The target was a TetR family transcriptional regulator from the Rhizobium/Agrobacterium group: MATSVRERILAAGLERFHALGYDGCGVQEISDTAGVPKGSFYNHFQSKEELAIAVLEQYAASSHREILFDANLAPLDRIRCHFELCLARHQQYGFDRGCLIANLTAESSTAVPALQAALRSDLDRWTQSLAAAVKAAQEIGQVRSDIEASELARFLVSSWEGCELRTKLTGDRGPLDDFFKMAFVLLSNVGPHQP

The starting binder was an 80-residue miniprotein with two helices: SSGLSPSSRKLVFLITLKDTMDFHFEKMIMVLNQFIHKAENSDDDDDKIKLAKEHLKKLKKIKKKMEKQLEELIEEYLSQ

The two are predicted to dock like this:
Amino acid sequence: MATSVRERILAAGLERFHALGYDGCGVQEISDTAGVPKGSFYNHFQSKEELAIAVLEQYAASSHREILFDANLAPLDRIRCHFELCLARHQQYGFDRGCLIANLTAESSTAVPALQAALRSDLDRWTQSLAAAVKAAQEIGQVRSDIEASELARFLVSSWEGCELRTKLTGDRGPLDDFFKMAFVLLSNVGPHQP
Amino acid sequence: SSGLSPSSRKLVFLITLKDTMDFHFEKMIMVLNQFIHKAENSDDDDDKIKLAKEHLKKLKKIKKKMEKQLEELIEEYLSQ
């Protein structure tokens, strides 16, 4: 029922890291945003890095990746629904926020090795989940079978993140619309030569 | 969006509706917690703090009820 102090700190961390970046906010600002004393922060998280890892997990869990395994959807629809939900998240937060995963990755150089490991693990899991849907689509002829599902999935994740980076600068959905246009052409069985 | 079947569009709509409601409720809760925190650390009177805490409780109850209703709709769709 009641939102715990830990849950409040997580929500504040997500808000501040997404808006300002990892280096752009500190424990005091996160605590103020959560409406808790700074000492309460340390009762729940030993460091800003530990919080960032927990925030990453929450962000990933809210990305609706389970839809990529939904047997009630045709495999190509699983892929399309997933990215439609990702787009809807940008509409909620604003397109100038970018992707939390990509933003933290860019900031996570030498100072935060545990966060770097968590980011790598999450991107691998996302890519594997997407690859499963691509593979299922290949098996029923919805997606080209001349390129490995893992390779297609890796490109889709990288392309989506690249489009998200561009939207961060343009402030509009245009680059994400480009993704939808080009990604599904790439996945298509129609090659450069037809019989 | 274009290219989705009618059933897939319905699923995306229901999930988006739930996410949108959760997003706005979380922002309202965060604002109220900030208000209570500031008021507790200042000379604001106890009646103002008590009223804010009462509104926070009511808001959380409404959020939980609406979440349950939407979760049931999504579960009905997923169990077809």

The binder's first helix lay along an extended site. It ran from the target's Asp77 and Cys81, past His64, Leu85, Gln92 and Tyr93, to Thr33 and the loop of Gly35, Val36 and Pro37. The end of the second helix reached the target's Asn72. All structures and binding effects here came from a prediction model, not from laboratory measurement.

## Step 1: position 61

With isoleucine in place of the binder's Lys61, predicted affinity came out about even with the starting design, which remained the current lead. Neither side chain made steady contact with the target from this spot on the second helix.

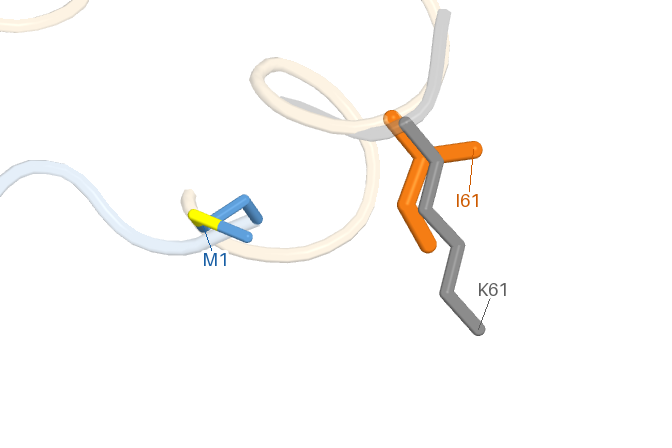
Isoleucine in place of Lys61 near target Met1, with the old side chain gray, the new one orange and the target blue. Only one of the repeated predictions is pictured each time, with dashes for its possible hydrogen bonds; the text follows the consensus of the predictions, so the two can differ.

## Step 2: position 20

According to the prediction, serine in place of Thr20 left binding much like the current lead's, and it was not kept. Threonine had hydrogen-bonded from the first helix to target Gln92, which serine only grazed, while binder Glu26 gained contact with target Ala11. The bond may have mattered little, or the new contact offset its loss.

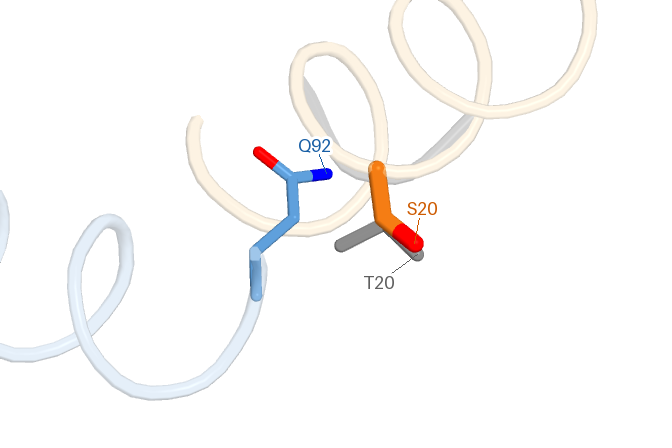
Serine in place of Thr20, beside target Gln92.

## Step 3: position 78

Methionine in place of Leu78, late in the second helix, kept predicted affinity about unchanged and was set aside. Both residues hydrogen-bonded to target Asn72 through their backbone, an interaction that needs no particular side chain.

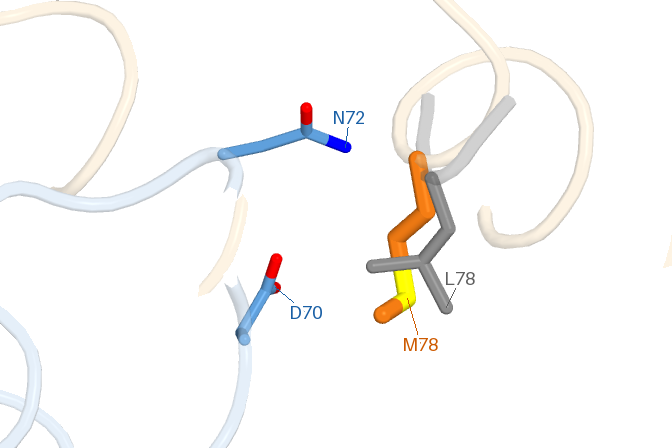
Methionine in place of Leu78, with target Asp70 and Asn72.

## Step 4: position 8

Aspartate in place of Ser8 was modeled next, and it appeared to impair binding severely. Early in the first helix, serine had hydrogen-bonded to target Asp77. The variant could not be placed reliably on the target and was dropped. A likely cause was that a hydrogen-bond donor had become a negative charge facing another negative charge.

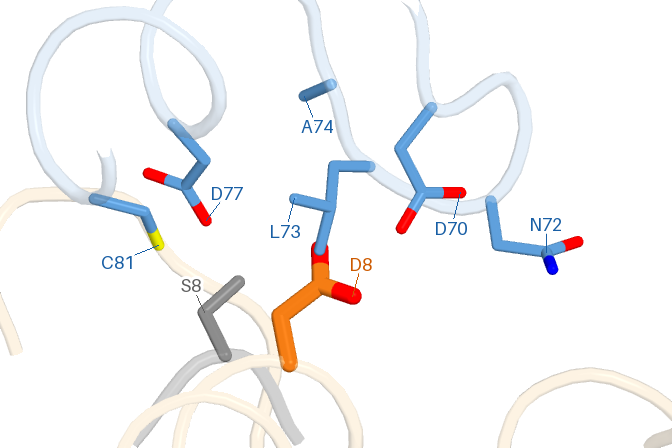
Aspartate in place of Ser8, laid onto the earlier pose near target Leu73, Asp77 and Cys81.

## Step 5: positions 8 and 16

Computationally, the binder carrying glutamate in place of Ser8 and lysine in place of Thr16 bound far less favorably than the current lead. Again no dependable binding arrangement emerged, and neither swap was kept. Glutamate may have repelled target Asp77, and the long, charged lysine may have fitted poorly where threonine had rested against target Ala88. Their effects could not be separated.

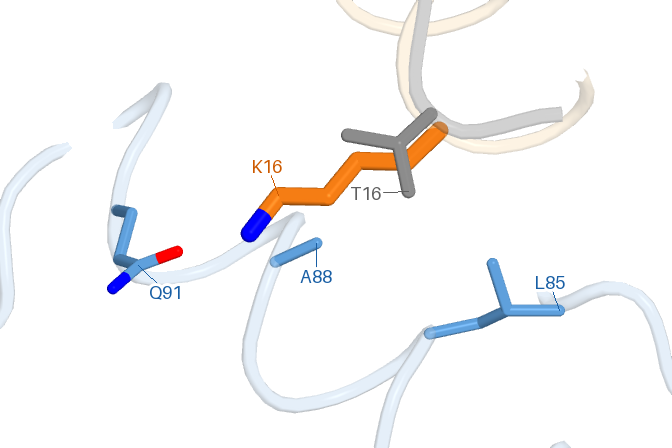
Lysine in place of Thr16, laid onto the earlier pose near target Leu85, Ala88 and Gln91.

## Step 6: position 60

With glutamate in place of Lys60, predicted affinity came out ahead, and this variant became the current lead. From the second helix, lysine had only brushed the target's Met1, Ala2 and Thr3. Glutamate settled against Ala2 and Thr3 and hydrogen-bonded to the latter. Its carboxylate can accept hydrogen bonds from hydroxyls and backbone amides, which a charged lysine cannot, and this probably explained the gain.

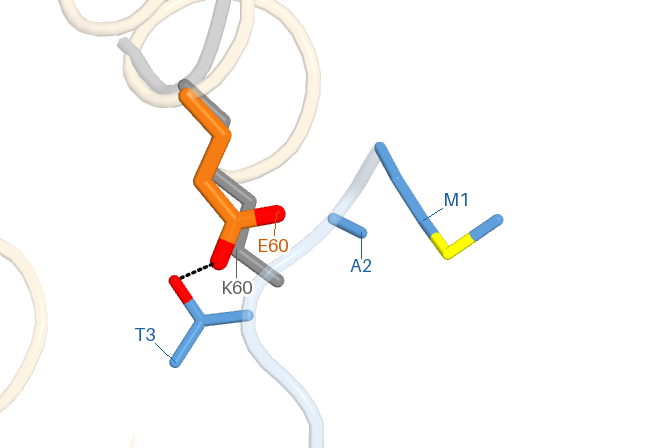
Glutamate in place of Lys60, with target Met1, Ala2 and Thr3.

## Step 7: positions 37 and 78

The variant with leucine in place of His37 and tyrosine in place of Leu78 was predicted to bind better than the current lead, and both swaps were carried forward. On the first helix, leucine covered target Gly35, Val36 and Pro37 as histidine had, but offered that nonpolar loop a nonpolar partner. Tyrosine traded the backbone bond to target Asn72 for a hydrogen bond to target Asp70, and lay against both residues. Either swap could have helped.

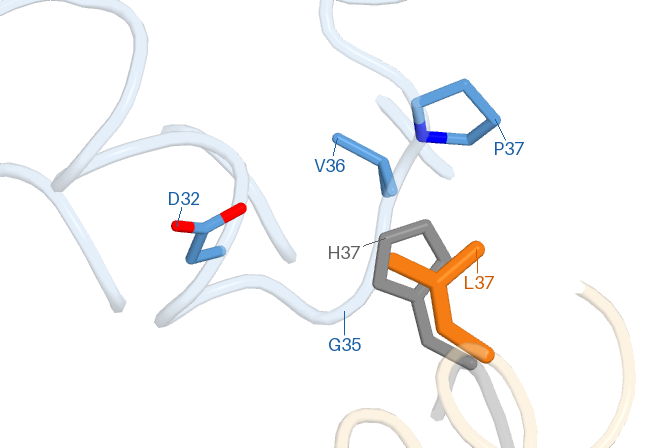
Leucine in place of His37, with target Gly35, Val36 and Pro37.

## Step 8: positions 37 and 60

Proline in place of Leu37, together with phenylalanine in place of Glu60, lowered predicted affinity, so the current lead stood. Proline, which tends to disrupt helices, kept only a glancing contact with Gly35 of the target loop, and binder Asn33 lost its hydrogen bond to target Arg8. Phenylalanine still met target Ala2 but lacked glutamate's bond to the Thr3 backbone. A new contact between binder Leu56 and target Met1 apparently did not compensate.

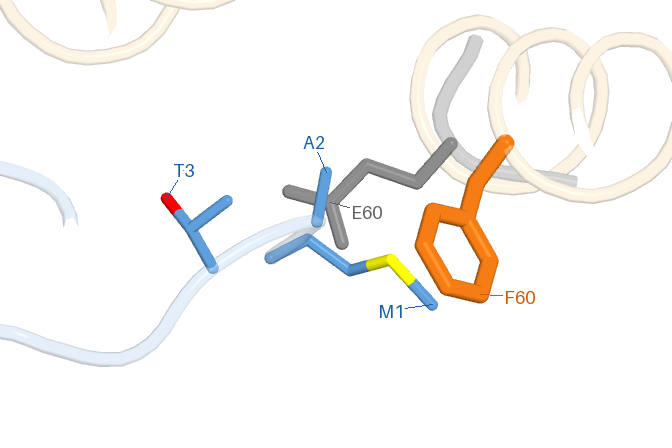
Phenylalanine in place of Glu60, with target Met1, Ala2 and Thr3.

## Step 9: positions 4 and 11

Modeled together, phenylalanine in place of Leu4 and valine in place of Leu11 appeared to weaken binding and were discarded. In the binder's opening loop, phenylalanine retained leucine's contacts with target Arg80 and Cys81 but not Asp77. On the first helix, the shorter valine lost target Leu73 and only skimmed Ile67. Binder Tyr78 also lost its bond to target Asp70, although binder Tyr77 gained a backbone bond to target Asn72. One or both leucines probably helped seat this end of the binder.

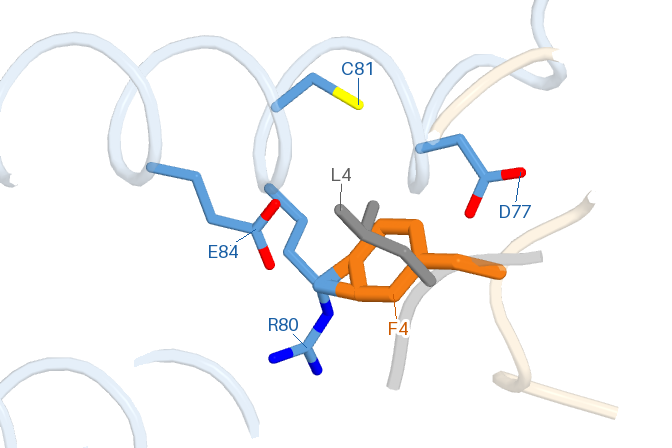
Phenylalanine in place of Leu4, with target Asp77, Arg80 and Cys81.

## Step 10: positions 20 and 77

Computationally, the binder carrying asparagine in place of Thr20 and tryptophan in place of Tyr77 bound more favorably and became the current lead. Asparagine preserved the hydrogen bond to target Gln92, and the backbone of binder Asp19 added another. On the second helix, tyrosine had scarcely reached target Leu73, whereas the broader tryptophan ring rested on both Asn72 and Leu73. The extra packing, the extra bonding or both may have contributed.

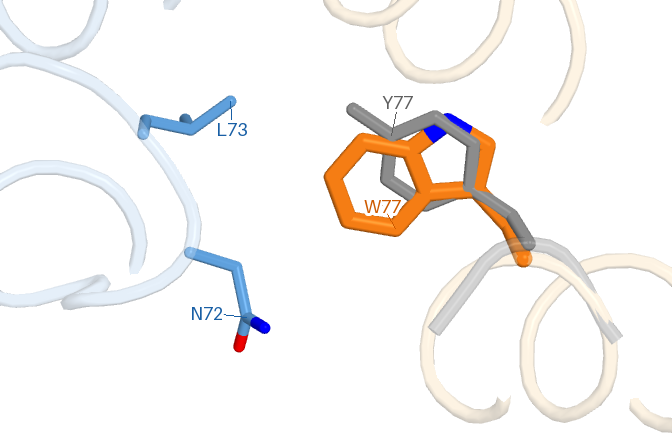
Tryptophan in place of Tyr77, with target Asn72 and Leu73.

## Step 11: position 76

Set against the current lead, aspartate in place of Glu76 came out about even in predicted affinity and was not adopted. The swap preserved the charge at a second-helix position where neither residue steadily engaged the target.

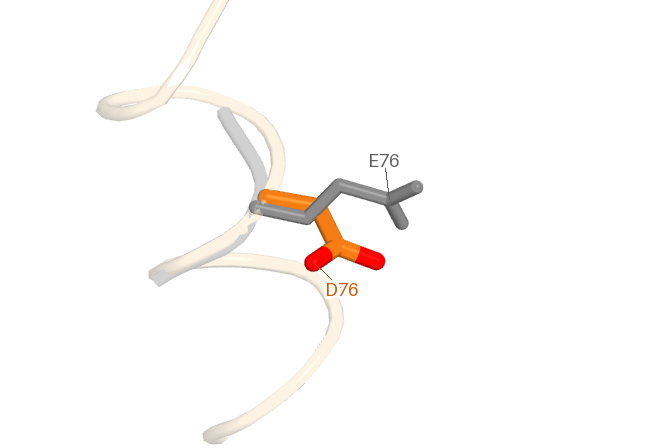
Aspartate in place of Glu76, with no target residue close enough to draw.

## Step 12: positions 23 and 78

According to the prediction, the variant with alanine in place of Phe23 and phenylalanine in place of Tyr78 bound worse than the current lead, which stayed. Phe23, midway along the first helix, had lain against target Gln92 and Tyr93, while alanine hardly reached Gln92. Phe78 still touched target Asp70 and made a backbone bond to Asn72, but had no hydroxyl to offer the aspartate. Hydrogen bonds from binder Ser5 to target Asp77 and from binder Asn20 to target Gln92 also disappeared. These losses seemed to outweigh new contacts near the binder's amino terminus.

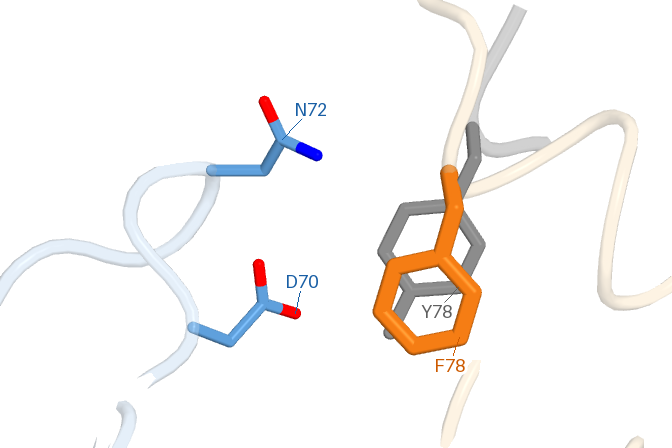
Phenylalanine in place of Tyr78, with target Asp70 and Asn72.

## Step 13: positions 37 and 78

Methionine in place of Leu37 and leucine in place of Tyr78 together reduced computed affinity, and neither was kept. Methionine held target Gly35 and Val36 but missed Pro37. Leu78 had no steady contact where tyrosine had met target Asp70 and Asn72, and binder Trp77 lost its hold on target Asn72 and Leu73. Tyrosine may have anchored its neighbor, though the paired swap left this uncertain.

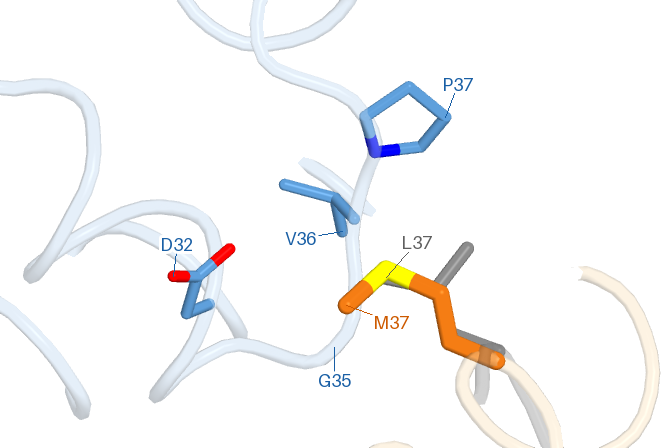
Methionine in place of Leu37, with target Gly35, Val36 and Pro37.

## Step 14: positions 16 and 37

When isoleucine in place of Thr16 and phenylalanine in place of Leu37 were modeled, binding appeared largely unaffected, and the current lead remained. Isoleucine kept contact with target Ala88 and added Leu85, while phenylalanine covered the same target loop residues as leucine. Both positions seemed to tolerate larger nonpolar side chains, unless opposing effects canceled.

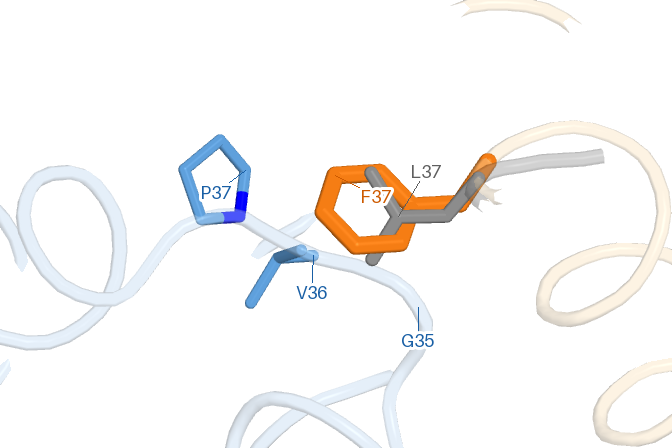
Phenylalanine in place of Leu37, with target Gly35, Val36 and Pro37.

## Step 15: position 71

Computationally, the binder carrying serine in place of Glu71 bound comparably to the current lead, and the swap was left out. Neither residue had lasting target contact from this second-helix position. Binder Ser1 lost its backbone bond to target Glu84 at no evident cost.

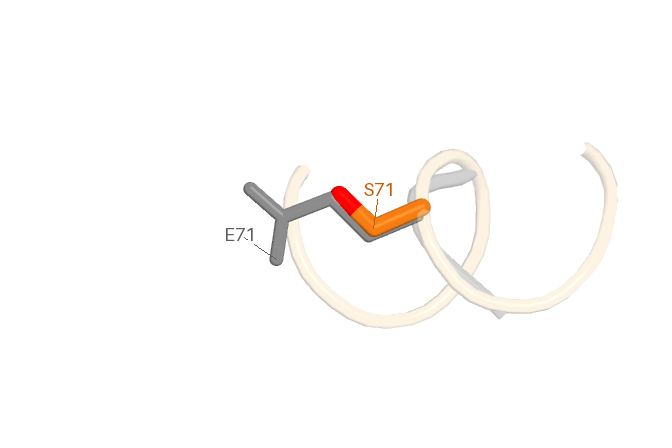
Serine in place of Glu71, with no target residue near enough to show.

## What the predictions favored

The best design came from step 10 and was predicted to bind far better than the start. It carried Asn20, Leu37, Glu60, Trp77 and Tyr78: SSGLSPSSRKLVFLITLKDNMDFHFEKMIMVLNQFILKAENSDDDDDKIKLAKEHLKKLEKIKKKMEKQLEELIEEWYSQ

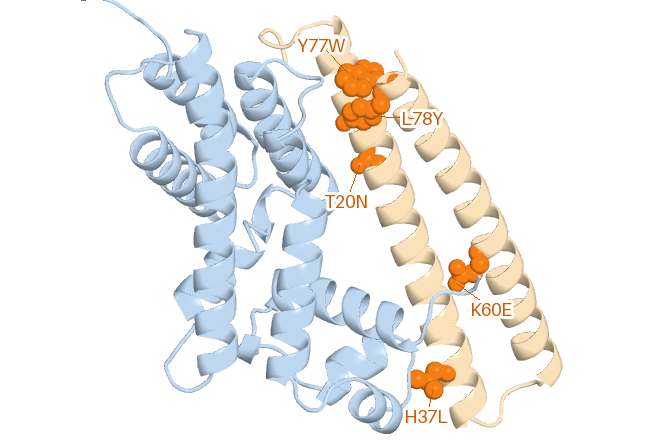
The final complex, with the target pale blue, the binder pale orange and side chains that differ from the start as orange spheres.

The binder's first helix carried most of the interface. The predictions favored a small hydrogen-bond donor at binder position 8, facing target Asp77, and a nonpolar residue such as leucine or phenylalanine at 37, covering the target loop from Gly35 to Pro37. They also favored keeping leucines at binder positions 4 and 11, and an aromatic ring at 23 against target Gln92 and Tyr93. Small polar residues suited binder position 20.

On the second helix, the predictions favored glutamate at 60 for target Thr3, tryptophan at 77 for target Asn72 and Leu73, and tyrosine at 78 for target Asp70. Of the retained swaps, only Glu60 was tested alone, and the preferences at binder positions 4, 11 and 23 also rested on paired swaps. Changes at 61, 71 and 76 made little difference.

Above all, the predictions argued against an acidic residue at binder position 8. More tentatively, they disfavored proline at 37, smaller side chains at 11 and 23, and removing the tyrosine hydroxyl at 78.